User: The target is a rhodanese domain-containing protein from Wallemia.

Target sequence: MNFVQYKDIKPLTEAPTEDKVLIDVREPNEVIQGSIPSSYNLPLSKFEHALDLDDAEFKNLYGFNNPASGNDHKRDSIFFCLSGKRAAIACDLATKRGIKNIHNYQGSYADWLANEQAREQKALD

Starting nanobody, numbered sequentially along the chain: QVQLQESGGGLVQAGGSLRLSCAASGSIASDGFTTWYRQAPGKQREWVATMDSDGDAFYASSVEGRFTLSRDNAKNTVYLQMNSLKPEDTAVYYCNLFSGLRLYWGQGTQVTVSS

Computed backbone of the complex, before any changes:
Amino acid sequence: MNFVQYKDIKPLTEAPTEDKVLIDVREPNEVIQGSIPSSYNLPLSKFEHALDLDDAEFKNLYGFNNPASGNDHKRDSIFFCLSGKRAAIACDLATKRGIKNIHNYQGSYADWLANEQAREQKALD
Amino acid sequence: QVQLQESGGGLVQAGGSLRLSCAASGSIASDGFTTWYRQAPGKQREWVATMDSDGDAFYASSVEGRFTLSRDNAKNTVYLQMNSLKPEDTAVYYCNLFSGLRLYWGQGTQVTVSS
Repeated sequence: MNFVQYKDIKPLTEAPTEDKVLIDVREPNEVIQGSIPSSYNLPLSKFEHALDLDDAEFKNLYGFNNPASGNDHKRDSIFFCLSGKRAAIACDLATKRGIKNIHNYQGSYADWLANEQAREQKALD
Repeated sequence: QVQLQESGGGLVQAGGSLRLSCAASGSIASDGFTTWYRQAPGKQREWVATMDSDGDAFYASSVEGRFTLSRDNAKNTVYLQMNSLKPEDTAVYYCNLFSGLRLYWGQGTQVTVSS
């Protein structure tokens, strides 16, 4: 498991690729208030069950390829939540399922907001 | 309306220690949590550590094992104990509070670590 920072996340929001997926593990009622652009929501409360779904059902429900799929060993999975706590749990669960290329955006959505606010303020100077 | 005041910065020799304080005034929501950031001249602001609303602490790898968060709820203050300081820890340290879906920033406190 690797840690990633805002500088690693920002380019993915501007130029998404299929080999890197941003996964918001917050609950849907939090996500409707805002999330990182180009991210997908897989709530921690659904996490273990979702990984057991077949690939077609997972894709239909969550919009991205099941990272637990046997043929998906090259994709980077980047987990975040609000503060980092739920993302760490998701990373641990994913590791126990044998998922590879796991990244934790430890500062999570709060860090994203802080950096976006600072960037917007600098642009107004 | 919440205001944050950092304190405890200063000049210290490498290997030394400092304790930063982030004191909040005003009403803080029960889900509020505090993050420390730092910014060295010419560098991007760097996430350092977060204390969540449950009191669990998370650290950047560059400071883990050397920095420790603690909290005094009666004073609405979060502390960052910085041990084994290195010249690369030199920066302005900012506290940030997430509360009620809003972000609040302190003014920053300078930490300078000489070799």

Model: All structures and binding effects discussed here are predicted by a model, and none is an experimental result.

User: What happens on changing the binder's aspartate 56 to glutamate?

Model: The result is a poorer predicted binder than the starting design, which remains the reference, meaning the best design so far. Asp56, in CDR2, forms a salt bridge with the target's Lys85. Glutamate keeps the negative charge but carries it a methylene farther out, and the variant has no reliable predicted placement on the target. This suggests that reach matters here as well as charge.

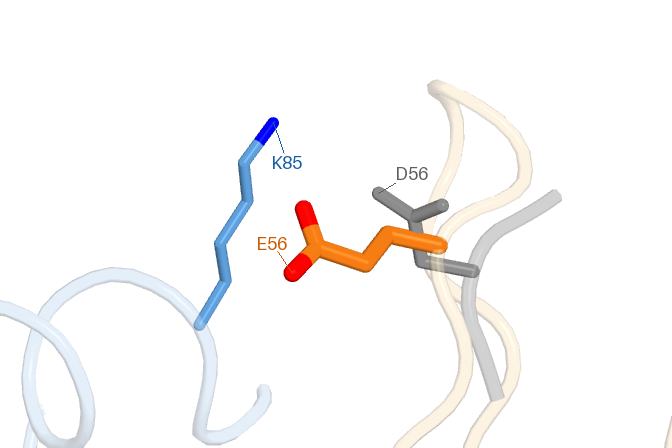
Aspartate 56 to glutamate, with the old side chain in gray, the new one in orange and the target's Lys85 in blue. In every panel, a dashed line is a polar contact in that particular model; the text follows the consensus of the predictions, so the two can differ.

User: What about aspartate 54 to glycine, in the same loop?

Model: That also gives a poorer predicted binder, so Asp54 stays. It too forms a salt bridge with the target's Lys85. Glycine removes the carboxylate and allows the backbone more freedom, either of which could explain why the modelled complex becomes uncertain.

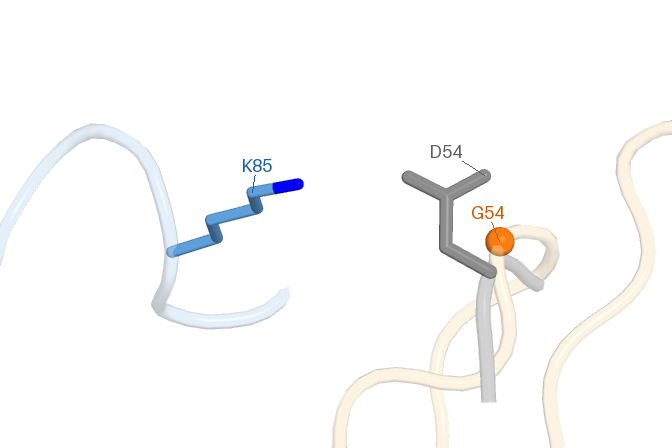
Aspartate 54 to glycine, beside the target's Lys85.

User: How does phenylalanine 98 to valine fare?

Model: It is a poorer predicted binder than the reference, and the change is dropped. The ring of Phe98, in CDR3, rests against the target's Leu82. With valine, no dependable binding arrangement emerges. Valine is still hydrophobic, but it is probably too short to cover that leucine as the ring does.

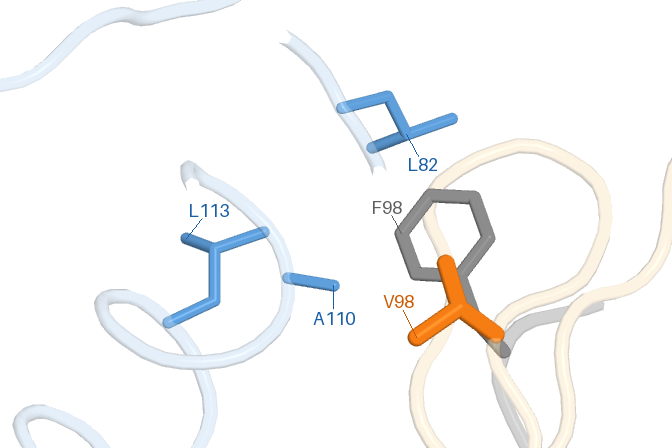
Phenylalanine 98 to valine, with the target's Leu82, Ala110 and Leu113.

User: And alanine 29 to serine?

Model: Predicted binding is about the same, and the reference keeps its alanine. Neither residue at this CDR1 position makes a consistent contact with the target, so the added hydroxyl appears to have little to help or hinder.

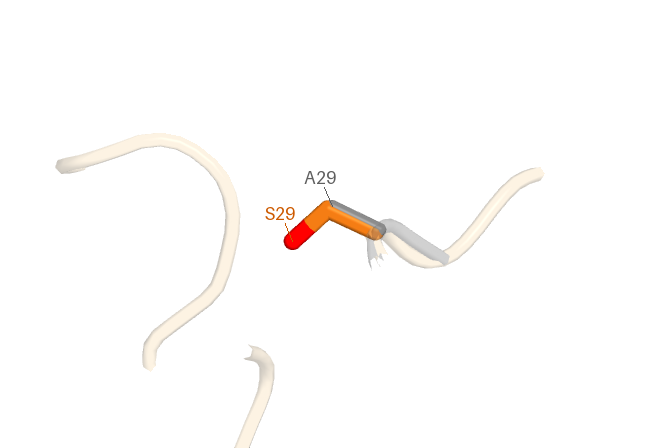
Alanine 29 to serine, with no target residue near enough to draw.

User: The next step changes aspartate 52 to glycine. What does that do?

Model: It makes the nanobody a poorer predicted binder and is not kept. Asp52, in CDR2, only grazes the target's Ser83 and Lys85, yet the glycine variant cannot be placed with confidence. Such light contacts do not explain the loss. One possibility is that Asp52 helps shape the loop carrying the binder's Asp54 and Asp56.

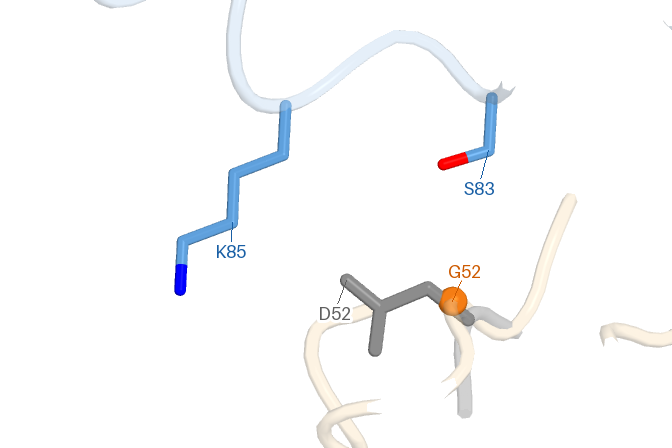
Aspartate 52 to glycine, near the target's Ser83 and Lys85.

User: What if the change is aspartate 52 to serine?

Model: Again the variant is a poorer predicted binder, leaving the reference as it is. Serine offers a small polar side chain and less flexibility than glycine, but the docking is still uncertain. The charge or hydrogen-bonding geometry of aspartate may therefore matter near the target's Lys85, even with little direct contact.

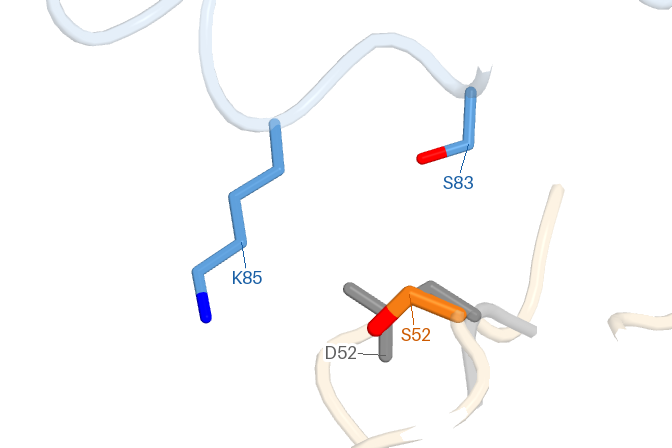
Aspartate 52 to serine, with the target's Ser83 and Lys85.

User: What comes of phenylalanine 33 to serine?

Model: A poorer predicted binder comes of it, so the change is set aside. Phe33, in CDR1, lies against the target's Leu82, Ser83 and Ala110, whereas the serine variant finds no well-defined fit. A small polar residue probably supplies too little nonpolar surface for this largely hydrophobic patch.

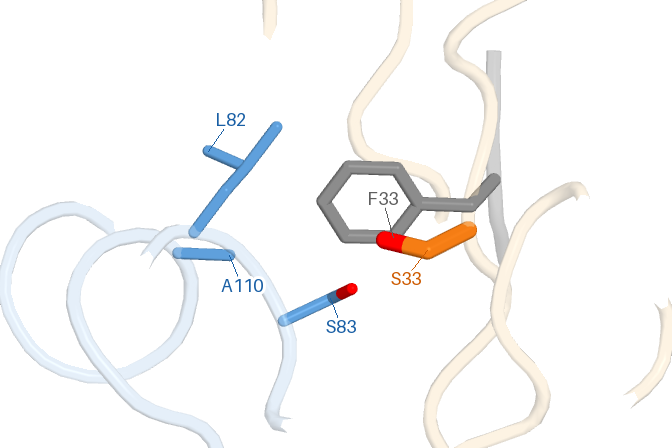
Phenylalanine 33 to serine, facing the target's Leu82, Ser83 and Ala110.

User: How about phenylalanine 58 to tyrosine?

Model: Tyrosine yields a poorer predicted binder, and Phe58 is retained. This CDR2 ring leans on the target's Lys85, the same lysine that the binder's aspartates engage. The only addition is a hydroxyl, which might crowd the site or be costly to bury, but the variant's placement is too uncertain to tell.

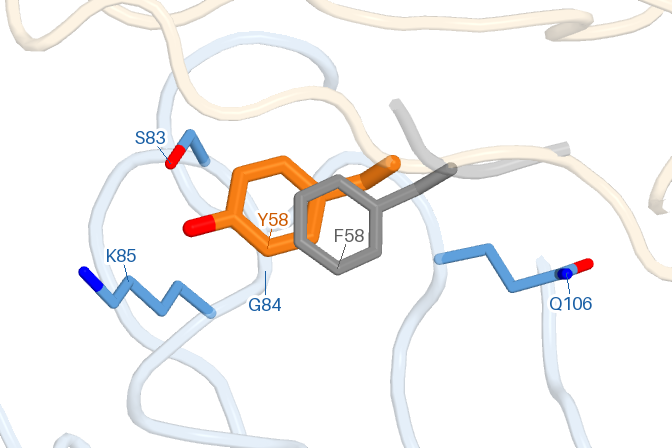
Phenylalanine 58 to tyrosine, with the target's Ser83, Gly84, Lys85 and Gln106.

User: What does phenylalanine 33 to valine give?

Model: It gives a far better predicted binder, which becomes the reference. Val33 keeps the packing against the target's Leu82 and Ser83 while giving up Ala110. Elsewhere, the binder's Phe98 gains contact with the target's Leu113, and the binder's Phe58 with the target's Gly84. A plausible reading is that the smaller side chain lets the surrounding surfaces settle together. Since serine did not help, the position seems to favor a residue that is both compact and nonpolar.

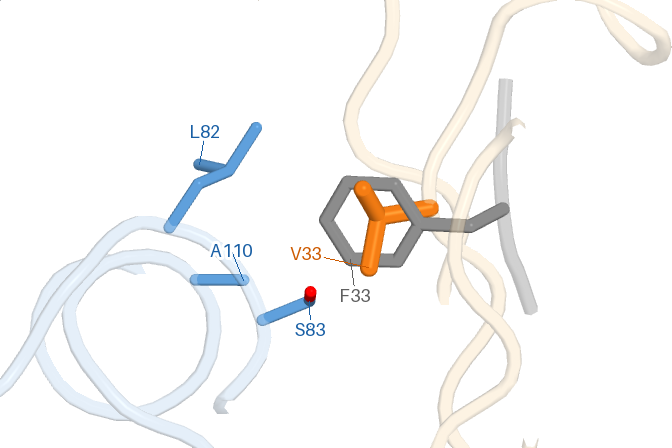
Phenylalanine 33 to valine, beside the target's Leu82, Ser83 and Ala110.

User: With Val33 in place, what is the effect of leucine 103 to isoleucine?

Model: The design is a better predicted binder, and Ile103 joins Val33 in the reference. Leu103, in CDR3, sits against the target's Leu113 and Gln117. Isoleucine keeps those contacts, adds the target's Ala114, and forms a hydrogen bond from its own backbone to Gln117. Branching closer to the backbone may suit the surface of this helix, apparently enough to outweigh a lost hydrogen bond between the backbone of the binder's Tyr59 and the target's Gln106.

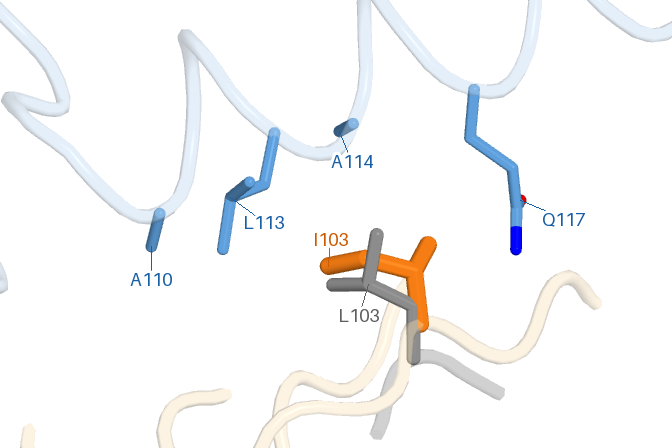
Leucine 103 to isoleucine, with the target's Ala110, Leu113, Ala114 and Gln117.

User: And asparagine 96 to threonine?

Model: This step produces a better predicted binder, so Thr96 is carried forward too. Asn96, in CDR3, just brushes the target's Ala114, and threonine has no lasting target contact at all. Meanwhile the binder's framework residue Trp105 gains packing against the target's Ala118 and loses its hydrogen bond to Gln117. The contacts at position 96 do not account for the gain, which may come indirectly from a shift in nearby side chains.

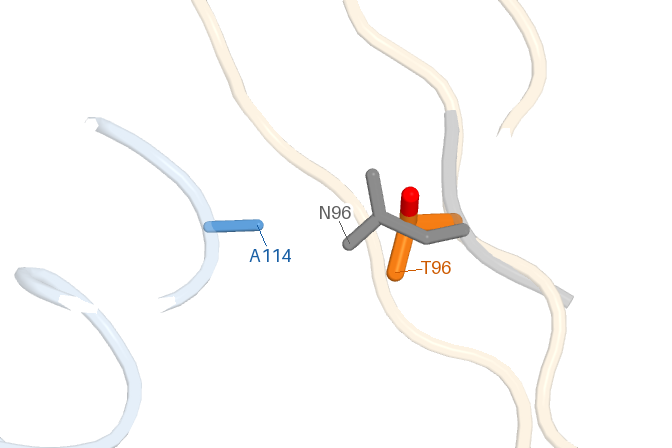
Asparagine 96 to threonine, near the target's Ala114.

User: What happens with isoleucine 103 to glutamate?

Model: It is a far poorer predicted binder, and the reference keeps Ile103. Isoleucine covers the target's Leu113, Ala114 and Gln117, while the glutamate variant has no trustworthy bound arrangement. The likely problem is that a carboxylate would have to shed water to lie on a mostly nonpolar surface, with no positive partner among those residues.

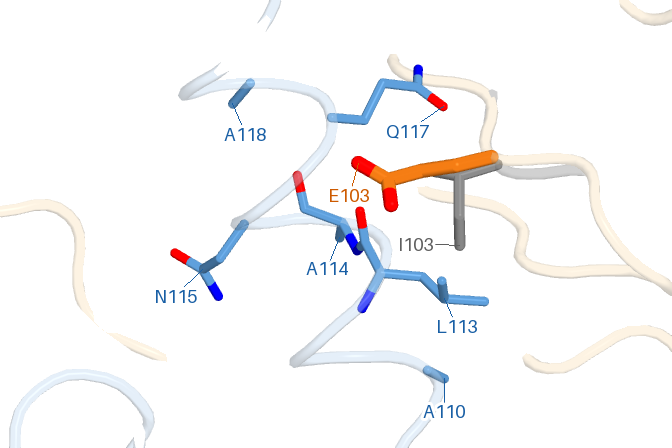
Isoleucine 103 to glutamate, with the variant laid onto the earlier design's pose near target residues including Leu113, Ala114 and Gln117.

User: How does aspartate 52 to tyrosine turn out?

Model: The outcome is a far poorer predicted binder, so Asp52 remains. Where aspartate only skims the target's Ser83 and Lys85, tyrosine presses against Gly84, Lys85 and Ala88 and hydrogen-bonds to the backbone of Gly84. However, the nanobody now sits differently on the target, perhaps because the large ring does not fit the earlier arrangement. Richer contacts at a single residue need not improve the interface as a whole.

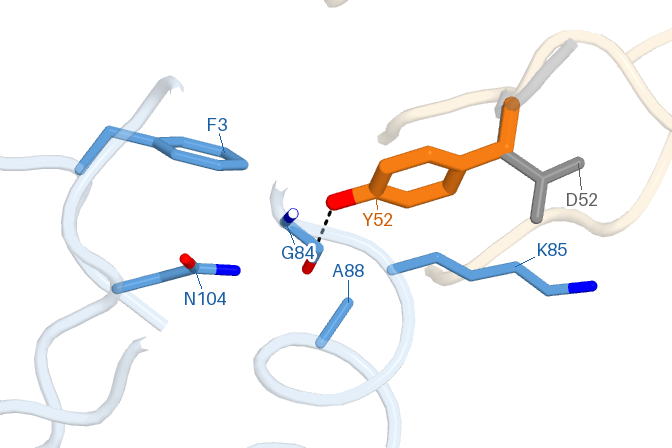
Aspartate 52 to tyrosine, with the old binder laid onto the new pose and target residues including Gly84, Lys85 and Ala88.

User: What about isoleucine 103 to phenylalanine?

Model: Phenylalanine makes a far poorer predicted binder and is discarded. The fit of Ile103 against the target's Leu113, Ala114 and Gln117 gives way to an uncertain complex. Taken with leucine and glutamate, this suggests that the position needs a particular shape as well as hydrophobicity, and that an aromatic ring is too bulky.

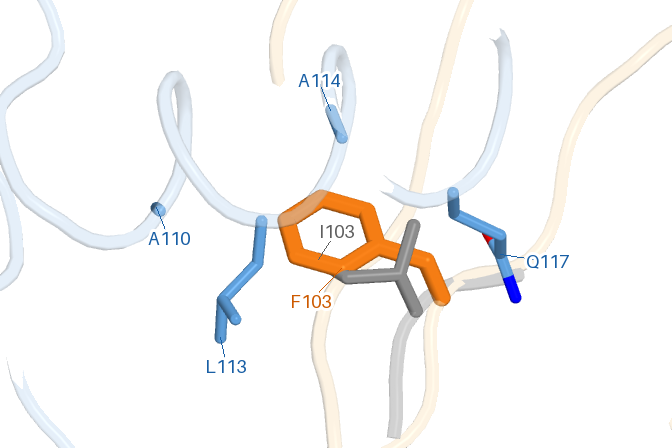
Isoleucine 103 to phenylalanine, beside the target's Ala110, Leu113, Ala114 and Gln117.

User: What does valine 33 to threonine do?

Model: It leaves the nanobody a poorer predicted binder, so Val33 stays. Valine nestles against the target's Leu82 and Ser83, but threonine makes only glancing contact with those residues and Ala110. The side chains are similar in shape, with a hydroxyl replacing a methyl group, which supports the inference that nonpolar character matters here.

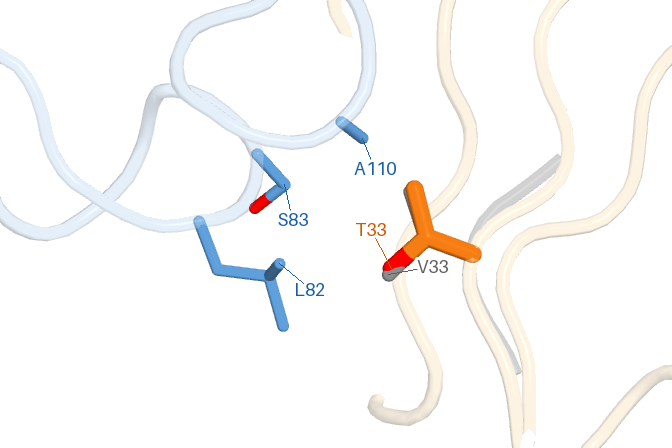
Valine 33 to threonine, with the target's Leu82, Ser83 and Ala110.

User: And tyrosine 59 to phenylalanine?

Model: The variant is a comparable predicted binder, and the reference is unchanged. Either ring at this CDR2 position has only marginal contact with the target's Gln106, so the hydroxyl seems to contribute little.

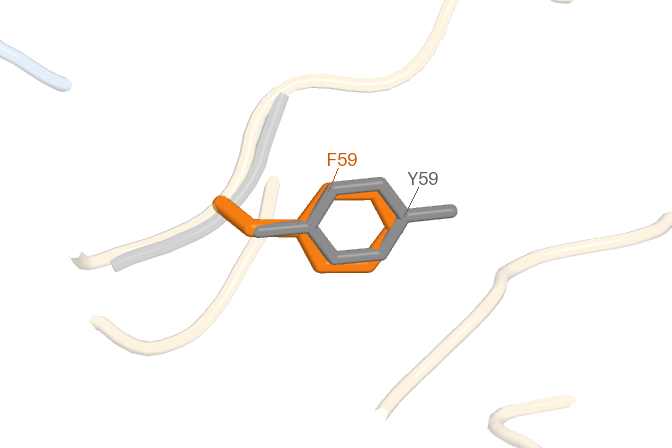
Tyrosine 59 to phenylalanine, with no target residue close enough to be shown.

User: Which design is best overall?

Model: It is the one combining phenylalanine 33 to valine, leucine 103 to isoleucine and asparagine 96 to threonine. It is a far better predicted binder than the start, and its interface is modelled with confidence.

Final sequence: QVQLQESGGGLVQAGGSLRLSCAASGSIASDGVTTWYRQAPGKQREWVATMDSDGDAFYASSVEGRFTLSRDNAKNTVYLQMNSLKPEDTAVYYCTLFSGLRIYWGQGTQVTVSS

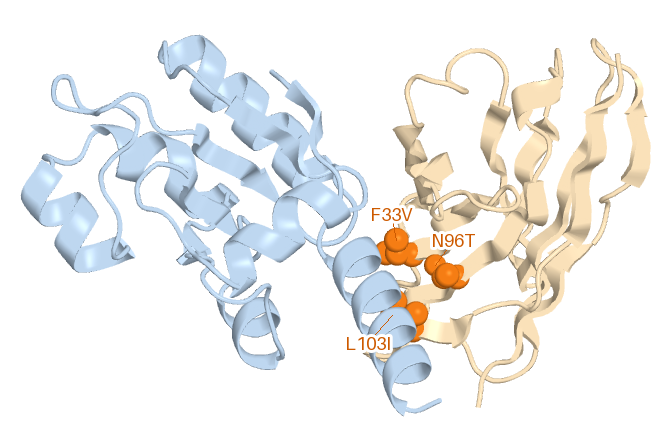
The whole final complex, with the target in pale blue, the binder in pale orange and the side chains that differ from the start as orange spheres.

User: What does this target want from a binder?

Model: The predictions favor nonpolar side chains of well-matched size over the target's Leu82 and the helix around Leu113. On the binder, that means a compact valine at 33, a longer aromatic ring at 98 and a branched isoleucine at 103. Around the target's Lys85, they favor short acidic side chains at binder positions 54 and 56, with phenylalanine at 58. The binder's Asp52 and Thr96 are also preferred, despite little or no direct contact.

The framework contributes too, although no step tests these residues. The binder's Tyr37 and Arg45 hydrogen-bond to the target's Asp111 and Asn115 respectively, its Trp47 lies over the target's Gln106 and Gly107, and its Trp105 covers the target's Ala114 and Ala118.

On the binder, the predictions argue against polarity or bulk at 33, a negative charge or aromatic ring at 103, shortening 98, adding a hydroxyl at 58, and disturbing the aspartates at 52, 54 and 56.